# Side-chain changes in a minibinder against a Chloroflexota HEAT repeat protein

The starting design was a 69-residue minibinder that laid one helix and the preceding loop across the helices of its target, a HEAT repeat domain-containing protein from Chloroflexota. All structures and binding effects described here were computed, and none was measured experimentally.

Target sequence: MTSPSCSLTKAINGFQHHKSHYPFRHLLNKMKELLADLTSGDDARAEKAIIPLVELGKVAIGPLLELTRSQNEDTRWWAIRALSASPHTQTLDLIPLLNDSSSSVRAATALAIMNHPSEEATEALIKTLYDEDTLTANLASNALVKIGSHTTPSLLKVMEEANTNVRILAIRALAEIKDHRAIPVMMKCLNNEHESAVIQYWAVQGLDKLGLDMVYINP

Starting design: SRILFADPLGDVLLVIDEEGILTITSPEGVFRYELSGFDDNLSPLSLPFQWKAILMIRNYRAEMARRRR

Co-folded model of the target and the binder:
Amino acid sequence: MTSPSCSLTKAINGFQHHKSHYPFRHLLNKMKELLADLTSGDDARAEKAIIPLVELGKVAIGPLLELTRSQNEDTRWWAIRALSASPHTQTLDLIPLLNDSSSSVRAATALAIMNHPSEEATEALIKTLYDEDTLTANLASNALVKIGSHTTPSLLKVMEEANTNVRILAIRALAEIKDHRAIPVMMKCLNNEHESAVIQYWAVQGLDKLGLDMVYINP
Amino acid sequence: SRILFADPLGDVLLVIDEEGILTITSPEGVFRYELSGFDDNLSPLSLPFQWKAILMIRNYRAEMARRRR
């Protein structure tokens, strides 16, 4: 059993380095209460703490990042949930959590990155398309869509190298991104009679979204 | 099928049954997800509902692990 008091203590100690006057002590006490609620193990208490933690602004980010290093899975999960809700969270700090040992933590991280899209997450999200947990892999595909056309070259490489299930996630992302650079791969999928029907479906959807469905229907 | 978890969020109801089907019932329609299946695409849901869904899925998976003992 992971000790939540150790991780909570580290989060609080980091915040306590913020030197200030009388109002700082009131802020510190509020922070301690909210972090205790977040790590309580009670979903309702944790959920109620999210908005107040976000309202504290960027001073909450350091303590929340310390909680992502807890040995307690529930603590890491709720820390990511709170970080996702804050506009001050940097995507770079979320990326390592895509390698968490818990599939639930990896899934929460992919969802958090979708709300904080950044091109620097591209390669980690591409790797996450291969995740054994299909929920996590699907969320990574959606996060790649949110990042946009920067991810197209990496997704095209997945189409060349991966098994059918991972290629389904890649072609779906390509269809939603609507980048013309995917047209050759989509046409190749349609011309390959041994290709997966699901992959061919997404190739058609992608070409249609690009306005090219008339090209292979003889008008 | 029997309901394991049911949780409202606004005018939407999220339900996970004993067979691992997540059903989301809203004024705009009904969405179904097989949690052991291949189509776990939550993108049709708004972000608050996606967070609720993955929390309920986490709780469902913990319950199924408990029952296997």
């Amino acid at each position: 059993m992971t000790s939540p008091s150790c991780s909570l203590t580290k989060a609080i100690n980091g915040f306590q380095h913020h030197k200030s006057h009388y109002p700082f002590r009131h802020l510190l006490n509020k922070m301690k209460e909210l972090l205790a609620d977040l790590t309580s193990g009670d979903d309702a208490r944790a959920e109620k703490a999210i908005i107040p933690l976000v309202e504290l602004g960027k001073v909450a980010i350091g303590p929340l990042l310390e909680l992502t290093r807890s040995q307690n899975e529930d603590t890491r999960w709720w820390a990511i949930r709170a970080l996702s809700a804050s506009p001050h969270t940097q995507t770079l700090d979320l990326i390592p959590l895509l390698n968490d040992s818990s599939s639930s933590v990896r899934a929460a991280t992919a969802l958090a990155i979708m709300n904080h899209p950044s091109e620097e997450a591209t390669e980690a999200l591409i790797k996450t398309l291969y995740d054994e947990d299909t929920l996590t892999a699907n969320l990574a595909s959606n996060a790649l869509v949110k990042i946009g056309s920067h991810t197209t070259p990496s997704l095209l490489k997945v189409m060349e190298e991966a098994n059918t299930n991972v290629r389904i996630l890649a072609i779906r992302a390509l269809a939603e991104i609507k980048d013309h650079r995917a047209i050759p791969v989509m046409m190749k999928c349609l011309n390959n009679e041994h290709e997966s029907a699901v992959i061919q479906y997404w190739a058609v959807q992608g070409l249609d979204k690009l306005g090219l469905d008339m090209v292979y229907i003889n008008p | 099928s029997r309901i394991l978890f049911a949780d409202p969020l606004g005018d939407v109801l999220l339900v996970i049954d004993e067979e691992g089907i997540l059903t989301i019932t809203s004024p705009e329609g009904v969405f179904r997800y097989e949690l052991s299946g291949f189509d776990d695409n939550l993108s049709p849901l708004s972000l608050p509902f996606q967070w609720k869904a993955i929390l309920m899925i986490r709780n469902y998976r913990a319950e199924m692990a408990r029952r296997r003992r």

On the binder helix, Trp51, Ile54 and Leu55 covered a largely nonpolar target surface that included Trp77, Ala108 and Leu111, while binder Arg58 and Arg61 paired with target aspartates. The binder loop ran past target Thr134, Leu135, Asn138, Asn142 and Arg172. Each step changed the working design, meaning the best binder up to that point.

1. The first step put histidine in place of Phe38, which grazed target Asn138, and phenylalanine in place of Gln50, which rested on target Leu111. The prediction for the pair was a large loss of binding, and the starting design was retained. Phe50 still met Leu111, but His38 had no steady partner, the binder shifted, and its loop lost hydrogen bonds to target Thr134 and Leu135. A bulky ring at position 50 may have displaced the binder, although neither change was tested alone.

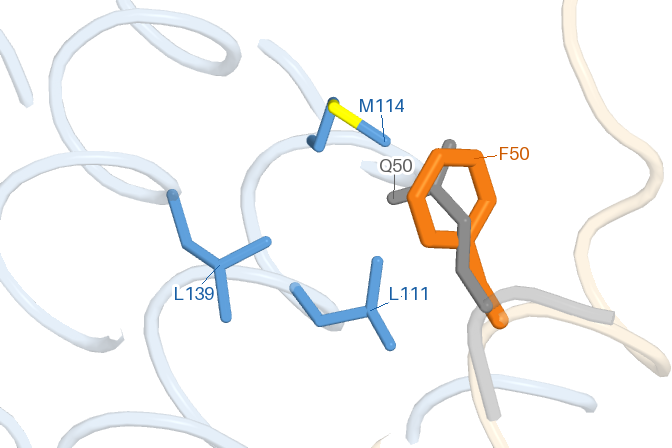
Phenylalanine in place of Gln50 near target Leu111, Met114 and Leu139, with the old side chain gray, the new one orange and target residues blue. Throughout, dashed lines are the polar contacts of just the one model drawn; only those that persist from model to model count as bonds in the text.

2. Leucine was put in place of Asp40, a loop residue that hydrogen-bonded to target Thr134 and the Leu135 backbone and lay against Leu135 and Asn138. According to the model, the change likely enhanced binding, and this variant became the working design. Leu40 packed against target Leu135, and its backbone bonded to target Arg172. The backbone bond to target Thr134 passed from binder Gly37 to Leu35, and binder Leu42 eased away from Leu135. A nonpolar side chain probably suited Leu135 better than a carboxylate, which is costly to remove from water.

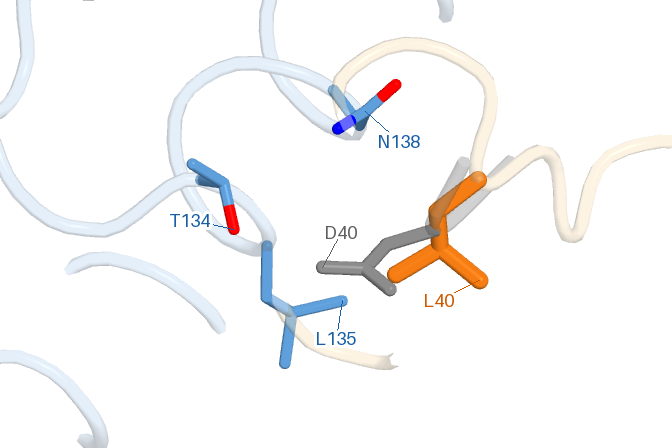
Leucine in place of Asp40, with target Thr134, Leu135 and Asn138.

3. Glutamate was tried in place of Phe38, whose ring now lay against target Thr134, Asn165, Ile168 and Leu169. Carrying this change, the binder was predicted to bind much like the working design, which was kept. Glu38 held only the Asn165 contact, the backbone bond of binder Leu40 moved to target Asn138, and that of binder Leu35 was lost. The ring's packing apparently contributed little overall.

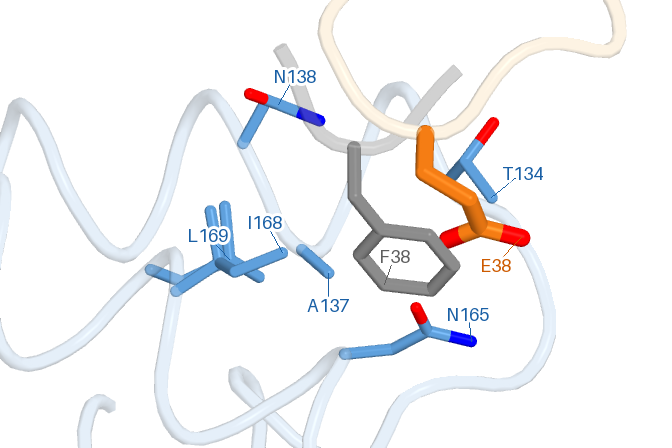
Glutamate in place of Phe38, with target Thr134, Asn165, Ile168 and Leu169.

4. The helix received threonine in place of Leu55 and leucine in place of Arg58. Leu55 had touched target Asp43, Trp77 and Trp78, while Arg58 had formed salt bridges with target Asp43 and Asp74 and lain along Trp77 and Ser104. In this variant, modelled binding was weaker than in the working design, and both changes were dropped. Leu58 kept the packing without the salt bridges, Thr55 scarcely reached the target, and binder Asn59 lost its hydrogen bond to Asp43. Lost charge pairing and reduced nonpolar cover could each have contributed.

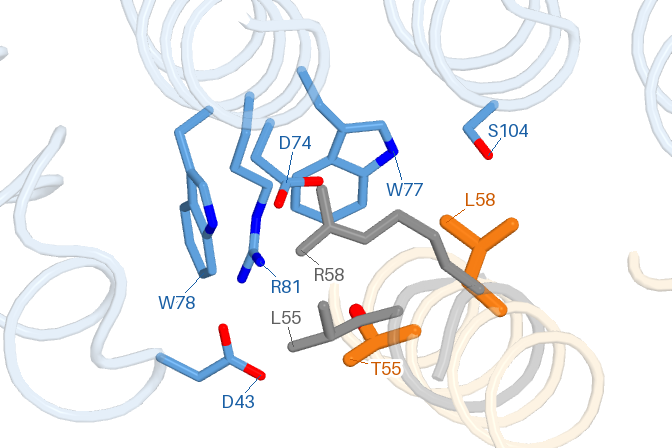
Threonine in place of Leu55 and leucine in place of Arg58, with target Asp43, Asp74, Trp77 and Trp78.

5. Threonine went in place of Ser26, on the binder's third strand and without a steady target contact. The computed result was essentially no change in binding, so serine stayed. Thr26 also found no partner, which suggested that its added methyl group lay outside the interface.

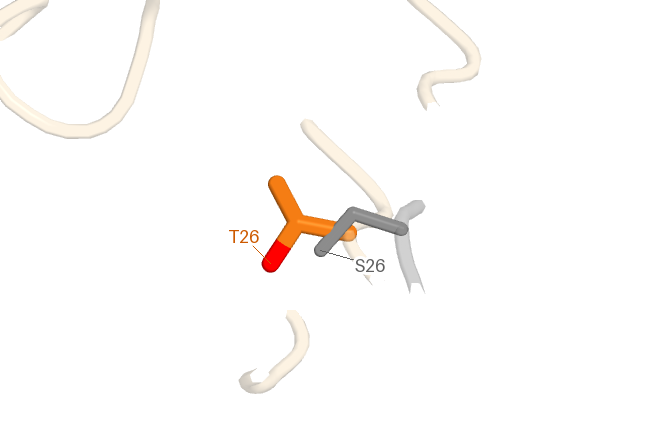
Threonine in place of Ser26, with no target residue close enough to be drawn.

6. Valine was put in place of Leu47, a helix residue that rested against target Leu111 and Asn115. The model indicated that this likely had little effect on binding, and it was not adopted. The shorter valine only brushed target Met114 and Asn115, so close packing at this position appeared dispensable.

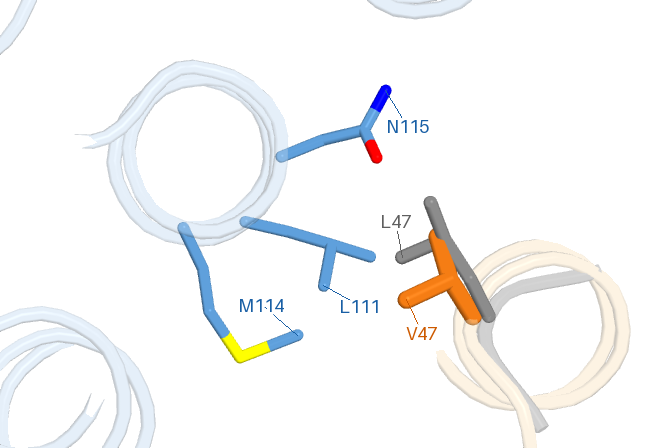
Valine in place of Leu47, with target Leu111, Met114 and Asn115.

7. Lysine in place of Asp39 reversed the charge of a loop residue that lightly touched target Asn138 and Arg172. With lysine, the binder was expected to bind about as well as the working design, which remained unchanged. Lys39 skimmed the same residues and target Val198. Both side chains probably stayed mostly in water, where charge would matter less.

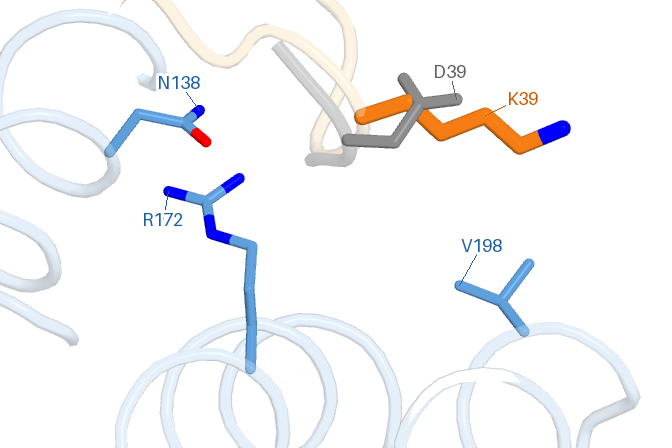
Lysine in place of Asp39, with target Asn138, Arg172 and Val198.

8. Glutamate was introduced in place of both Leu40, which contacted target Leu135 and Arg172, and Gln50, which contacted target Leu111. The variant's predicted hold on the target was far weaker than that of the working design, and it was discarded. Glu50 still met Leu111, but Glu40 had no lasting contact. The binder shifted, bringing its Phe5 onto Leu135 and taking its Asn41 off target Asn142 and Arg172. Charge beside either target leucine was plausibly unfavorable, but the two effects could not be separated.

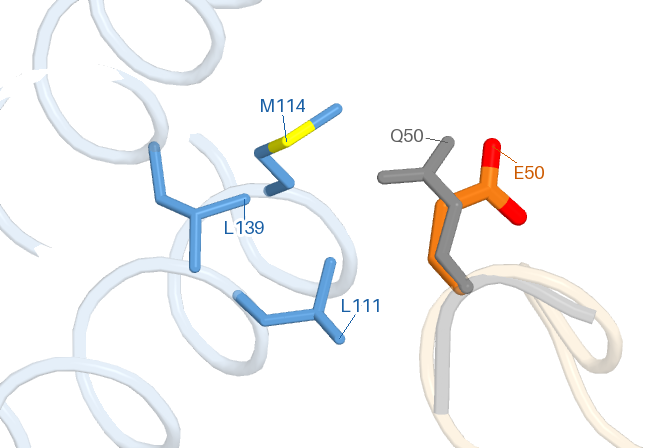
Glutamate in place of Gln50, with target Leu111, Met114 and Leu139.

9. This step combined phenylalanine in place of Asn41 with alanine in place of Ile57. In the loop, Asn41 had hydrogen-bonded to target Asn142 and leaned on Arg172; on the helix, Ile57 had touched target Leu135. The prediction was a large loss of binding, and neither change was kept. Phe41 only grazed Asn142, Ala57 hardly reached Leu135, and binder Leu35 lost its bond to target Thr134. The missing amide, the reduced packing or both may have been responsible.

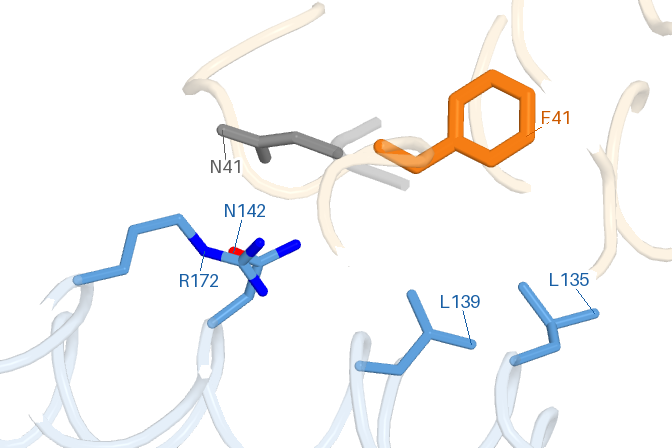
Phenylalanine in place of Asn41, with target Leu135, Leu139, Asn142 and Arg172.

10. Lysine was tried in place of Leu42, a loop residue in glancing contact with target Leu135, Leu139 and Asn142. By the model's account, this likely diminished binding greatly, and leucine was retained. Lys42 made a backbone hydrogen bond to target Arg172, but the binder moved, and its loop lost the bonds to target Thr134 and Asn142 as well as the packing of Leu40 against target Leu135. Although the original contacts were light, a charge near the target leucines seemed to disturb the whole loop.

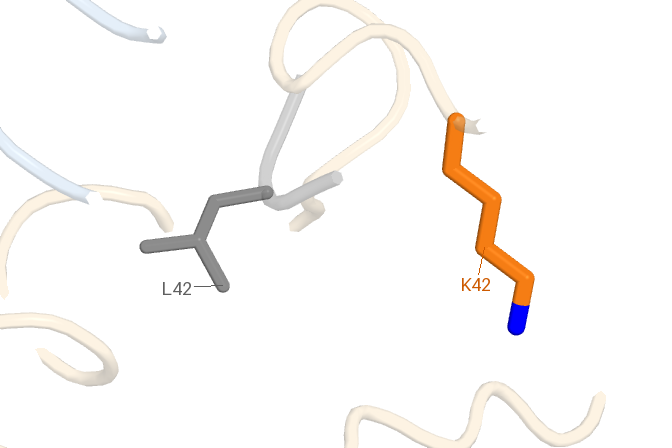
Lysine in place of Leu42, with the old binder laid onto the new pose and no target residue close enough to be drawn.

11. Asparagine in place of Phe38 was paired with tyrosine in place of Arg61. Phe38 had covered the target patch around Asn165 and Ile168, and Arg61, on the helix, had formed a salt bridge with target Asp133. Carrying both changes, the binder was modelled as binding like the working design, and they were not carried forward. Asn38 hydrogen-bonded to Asn165, while Tyr61 had no stable contact. Either the salt bridge mattered little or the new bond offset its loss.

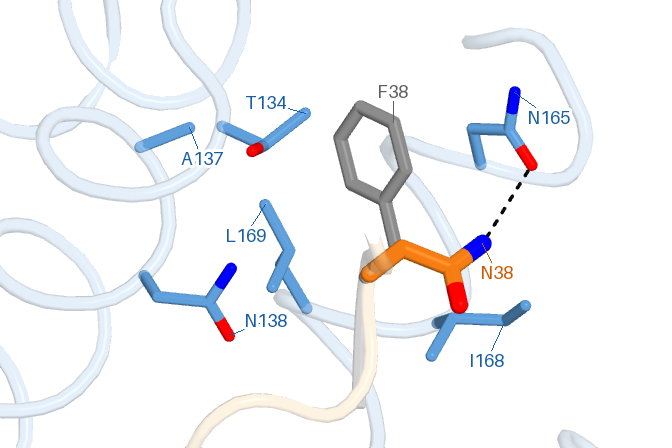
Asparagine in place of Phe38, with target Thr134, Asn165, Ile168 and Leu169.

12. Glutamine was put in place of Leu40, which packed against target Leu135 and bonded through its backbone to target Arg172. In the glutamine variant, computed binding was far weaker than in the working design, so leucine stayed. Gln40 still touched Leu135 and made the hydrogen bonds to target Thr134 and the Leu135 backbone that aspartate had made, but the Arg172 bond was gone. Since neutral glutamine and charged aspartate both trailed leucine, nonpolar character appeared to matter more here than side-chain hydrogen bonds.

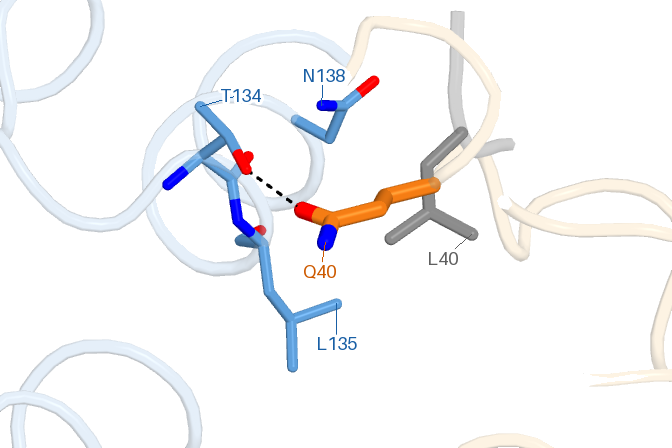
Glutamine in place of Leu40, with target Thr134, Leu135 and Asn138.

13. The helix received phenylalanine in place of Trp51 and methionine in place of Ile54. Both original residues had touched target Trp77, Ala108 and Leu111, with Trp51 also reaching target Ile80, Arg81, Ser84 and Ala112, and Ile54 reaching target Leu135. The model suggested that the pair likely diminished binding, and it was set aside. Phe51 no longer reached Ile80 or Ala112, Met54 exchanged Leu135 for target Ala107, and binder Leu40 and Asn59 lost their hydrogen bonds. The smaller ring or the more flexible methionine may have fitted this surface less closely.

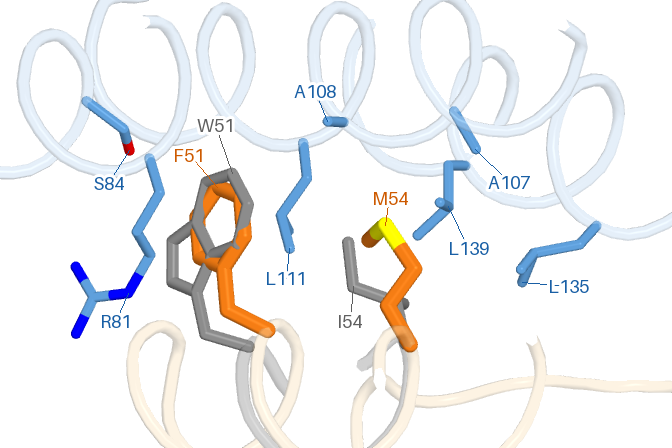
Phenylalanine in place of Trp51 and methionine in place of Ile54, with target Arg81, Ser84, Ala107, Ala108, Leu111 and Leu135.

14. Serine went in place of Ala6, a first-strand residue with no persistent target contact. With this change, the binder was predicted to bind about as well as the working design, and alanine was kept. Ser6 likewise stayed clear of the target, the probable reason that its hydroxyl made little difference.

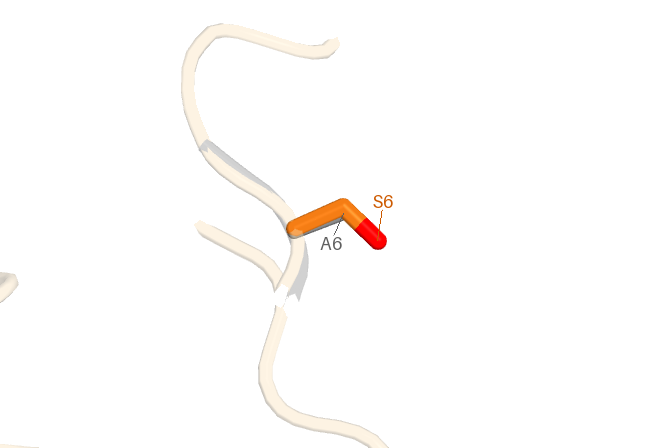
Serine in place of Ala6, with no target residue near enough to be shown.

15. Alanine was tried in place of binder Ser43, a loop residue that just reached target Asn142. The prediction was no appreciable change in binding, and the working design stood. Ala43 made the same faint contact, implying that the hydroxyl was not needed.

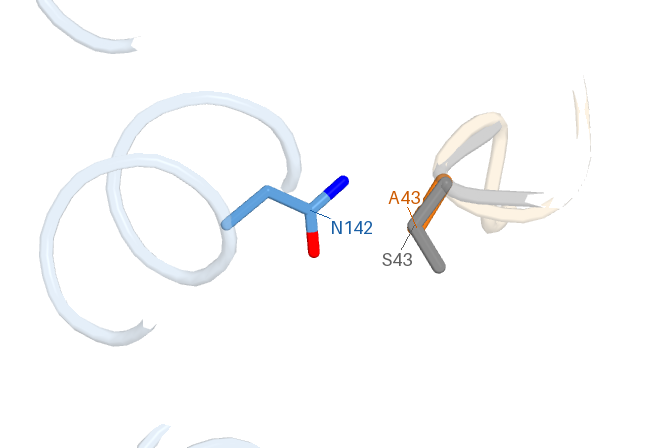
Alanine in place of binder Ser43, with target Asn142.

16. Arginine in place of Pro8 was combined with glutamine in place of Phe38. Pro8, on the first strand, had no steady target contact, whereas Phe38 lay against target Thr134, Asn165, Ile168 and Leu169. According to the model, the pair likely enhanced binding, and both changes entered the working design. Arg8 found no target partner, while Gln38 touched Asn165 and made a backbone hydrogen bond to target Asn138. Binder Leu35 and Leu40 lost their backbone bonds, but Leu40 gained packing against Thr134 and Asn138, and binder Leu42 returned to target Leu135. A more closely seated loop may explain the gain, which could not be assigned to either change alone.

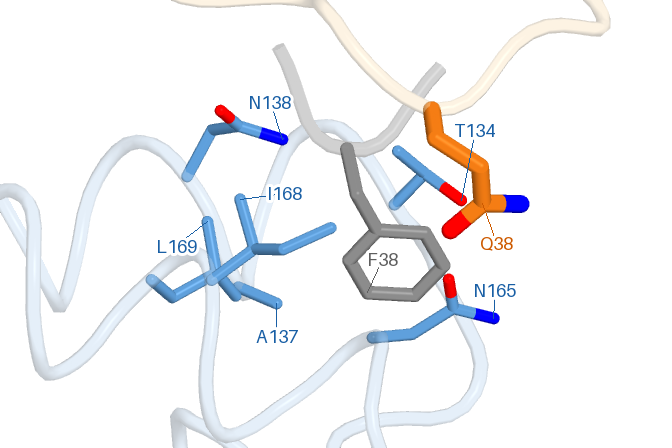
Glutamine in place of Phe38, with target Thr134, Asn138, Asn165, Ile168 and Leu169.

The best design overall came from step 16 and carried arginine in place of Pro8, glutamine in place of Phe38 and leucine in place of Asp40. It was predicted to bind far better than the starting design, and its interface was modelled with confidence.

Final design: SRILFADRLGDVLLVIDEEGILTITSPEGVFRYELSGQDLNLSPLSLPFQWKAILMIRNYRAEMARRRR

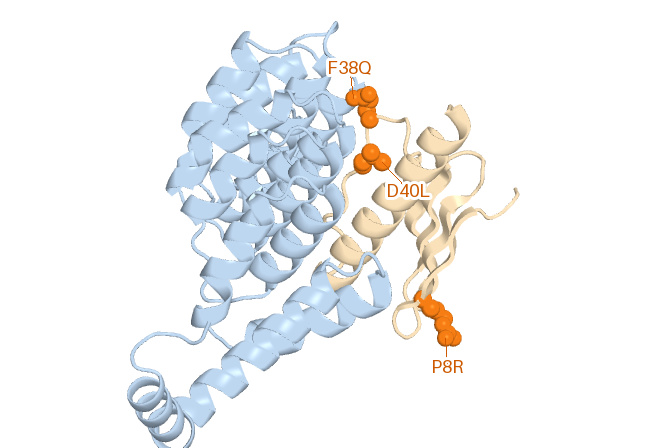
The final complex, with the target pale blue, the binder pale orange and the side chains that differ from the start as orange spheres.

On the binder helix, the predictions favored large nonpolar side chains, Trp51, Ile54 and Leu55, over the target surface around Trp77, together with a positive Arg58 beside target Asp43 and Asp74. They also favored keeping Gln50 against target Leu111, Ile57 against target Leu135 and the loop amide of Asn41 at target Asn142. All of these preferences rested on paired changes.

The clearest predicted preferences lay in the binder loop, where leucines at positions 40 and 42 suited target Leu135. Binder position 38 accepted polar residues, and did best as glutamine accompanied by Arg8, while positions 6, 26, 39, 43 and 47 tolerated the changes tried. The predictions argued against a polar or charged side chain at binder position 40 and lysine at 42 and, less directly, against an aromatic or acidic residue at 50, an aromatic one at 41, smaller side chains at 51, 55 or 57, and loss of the charge at 58.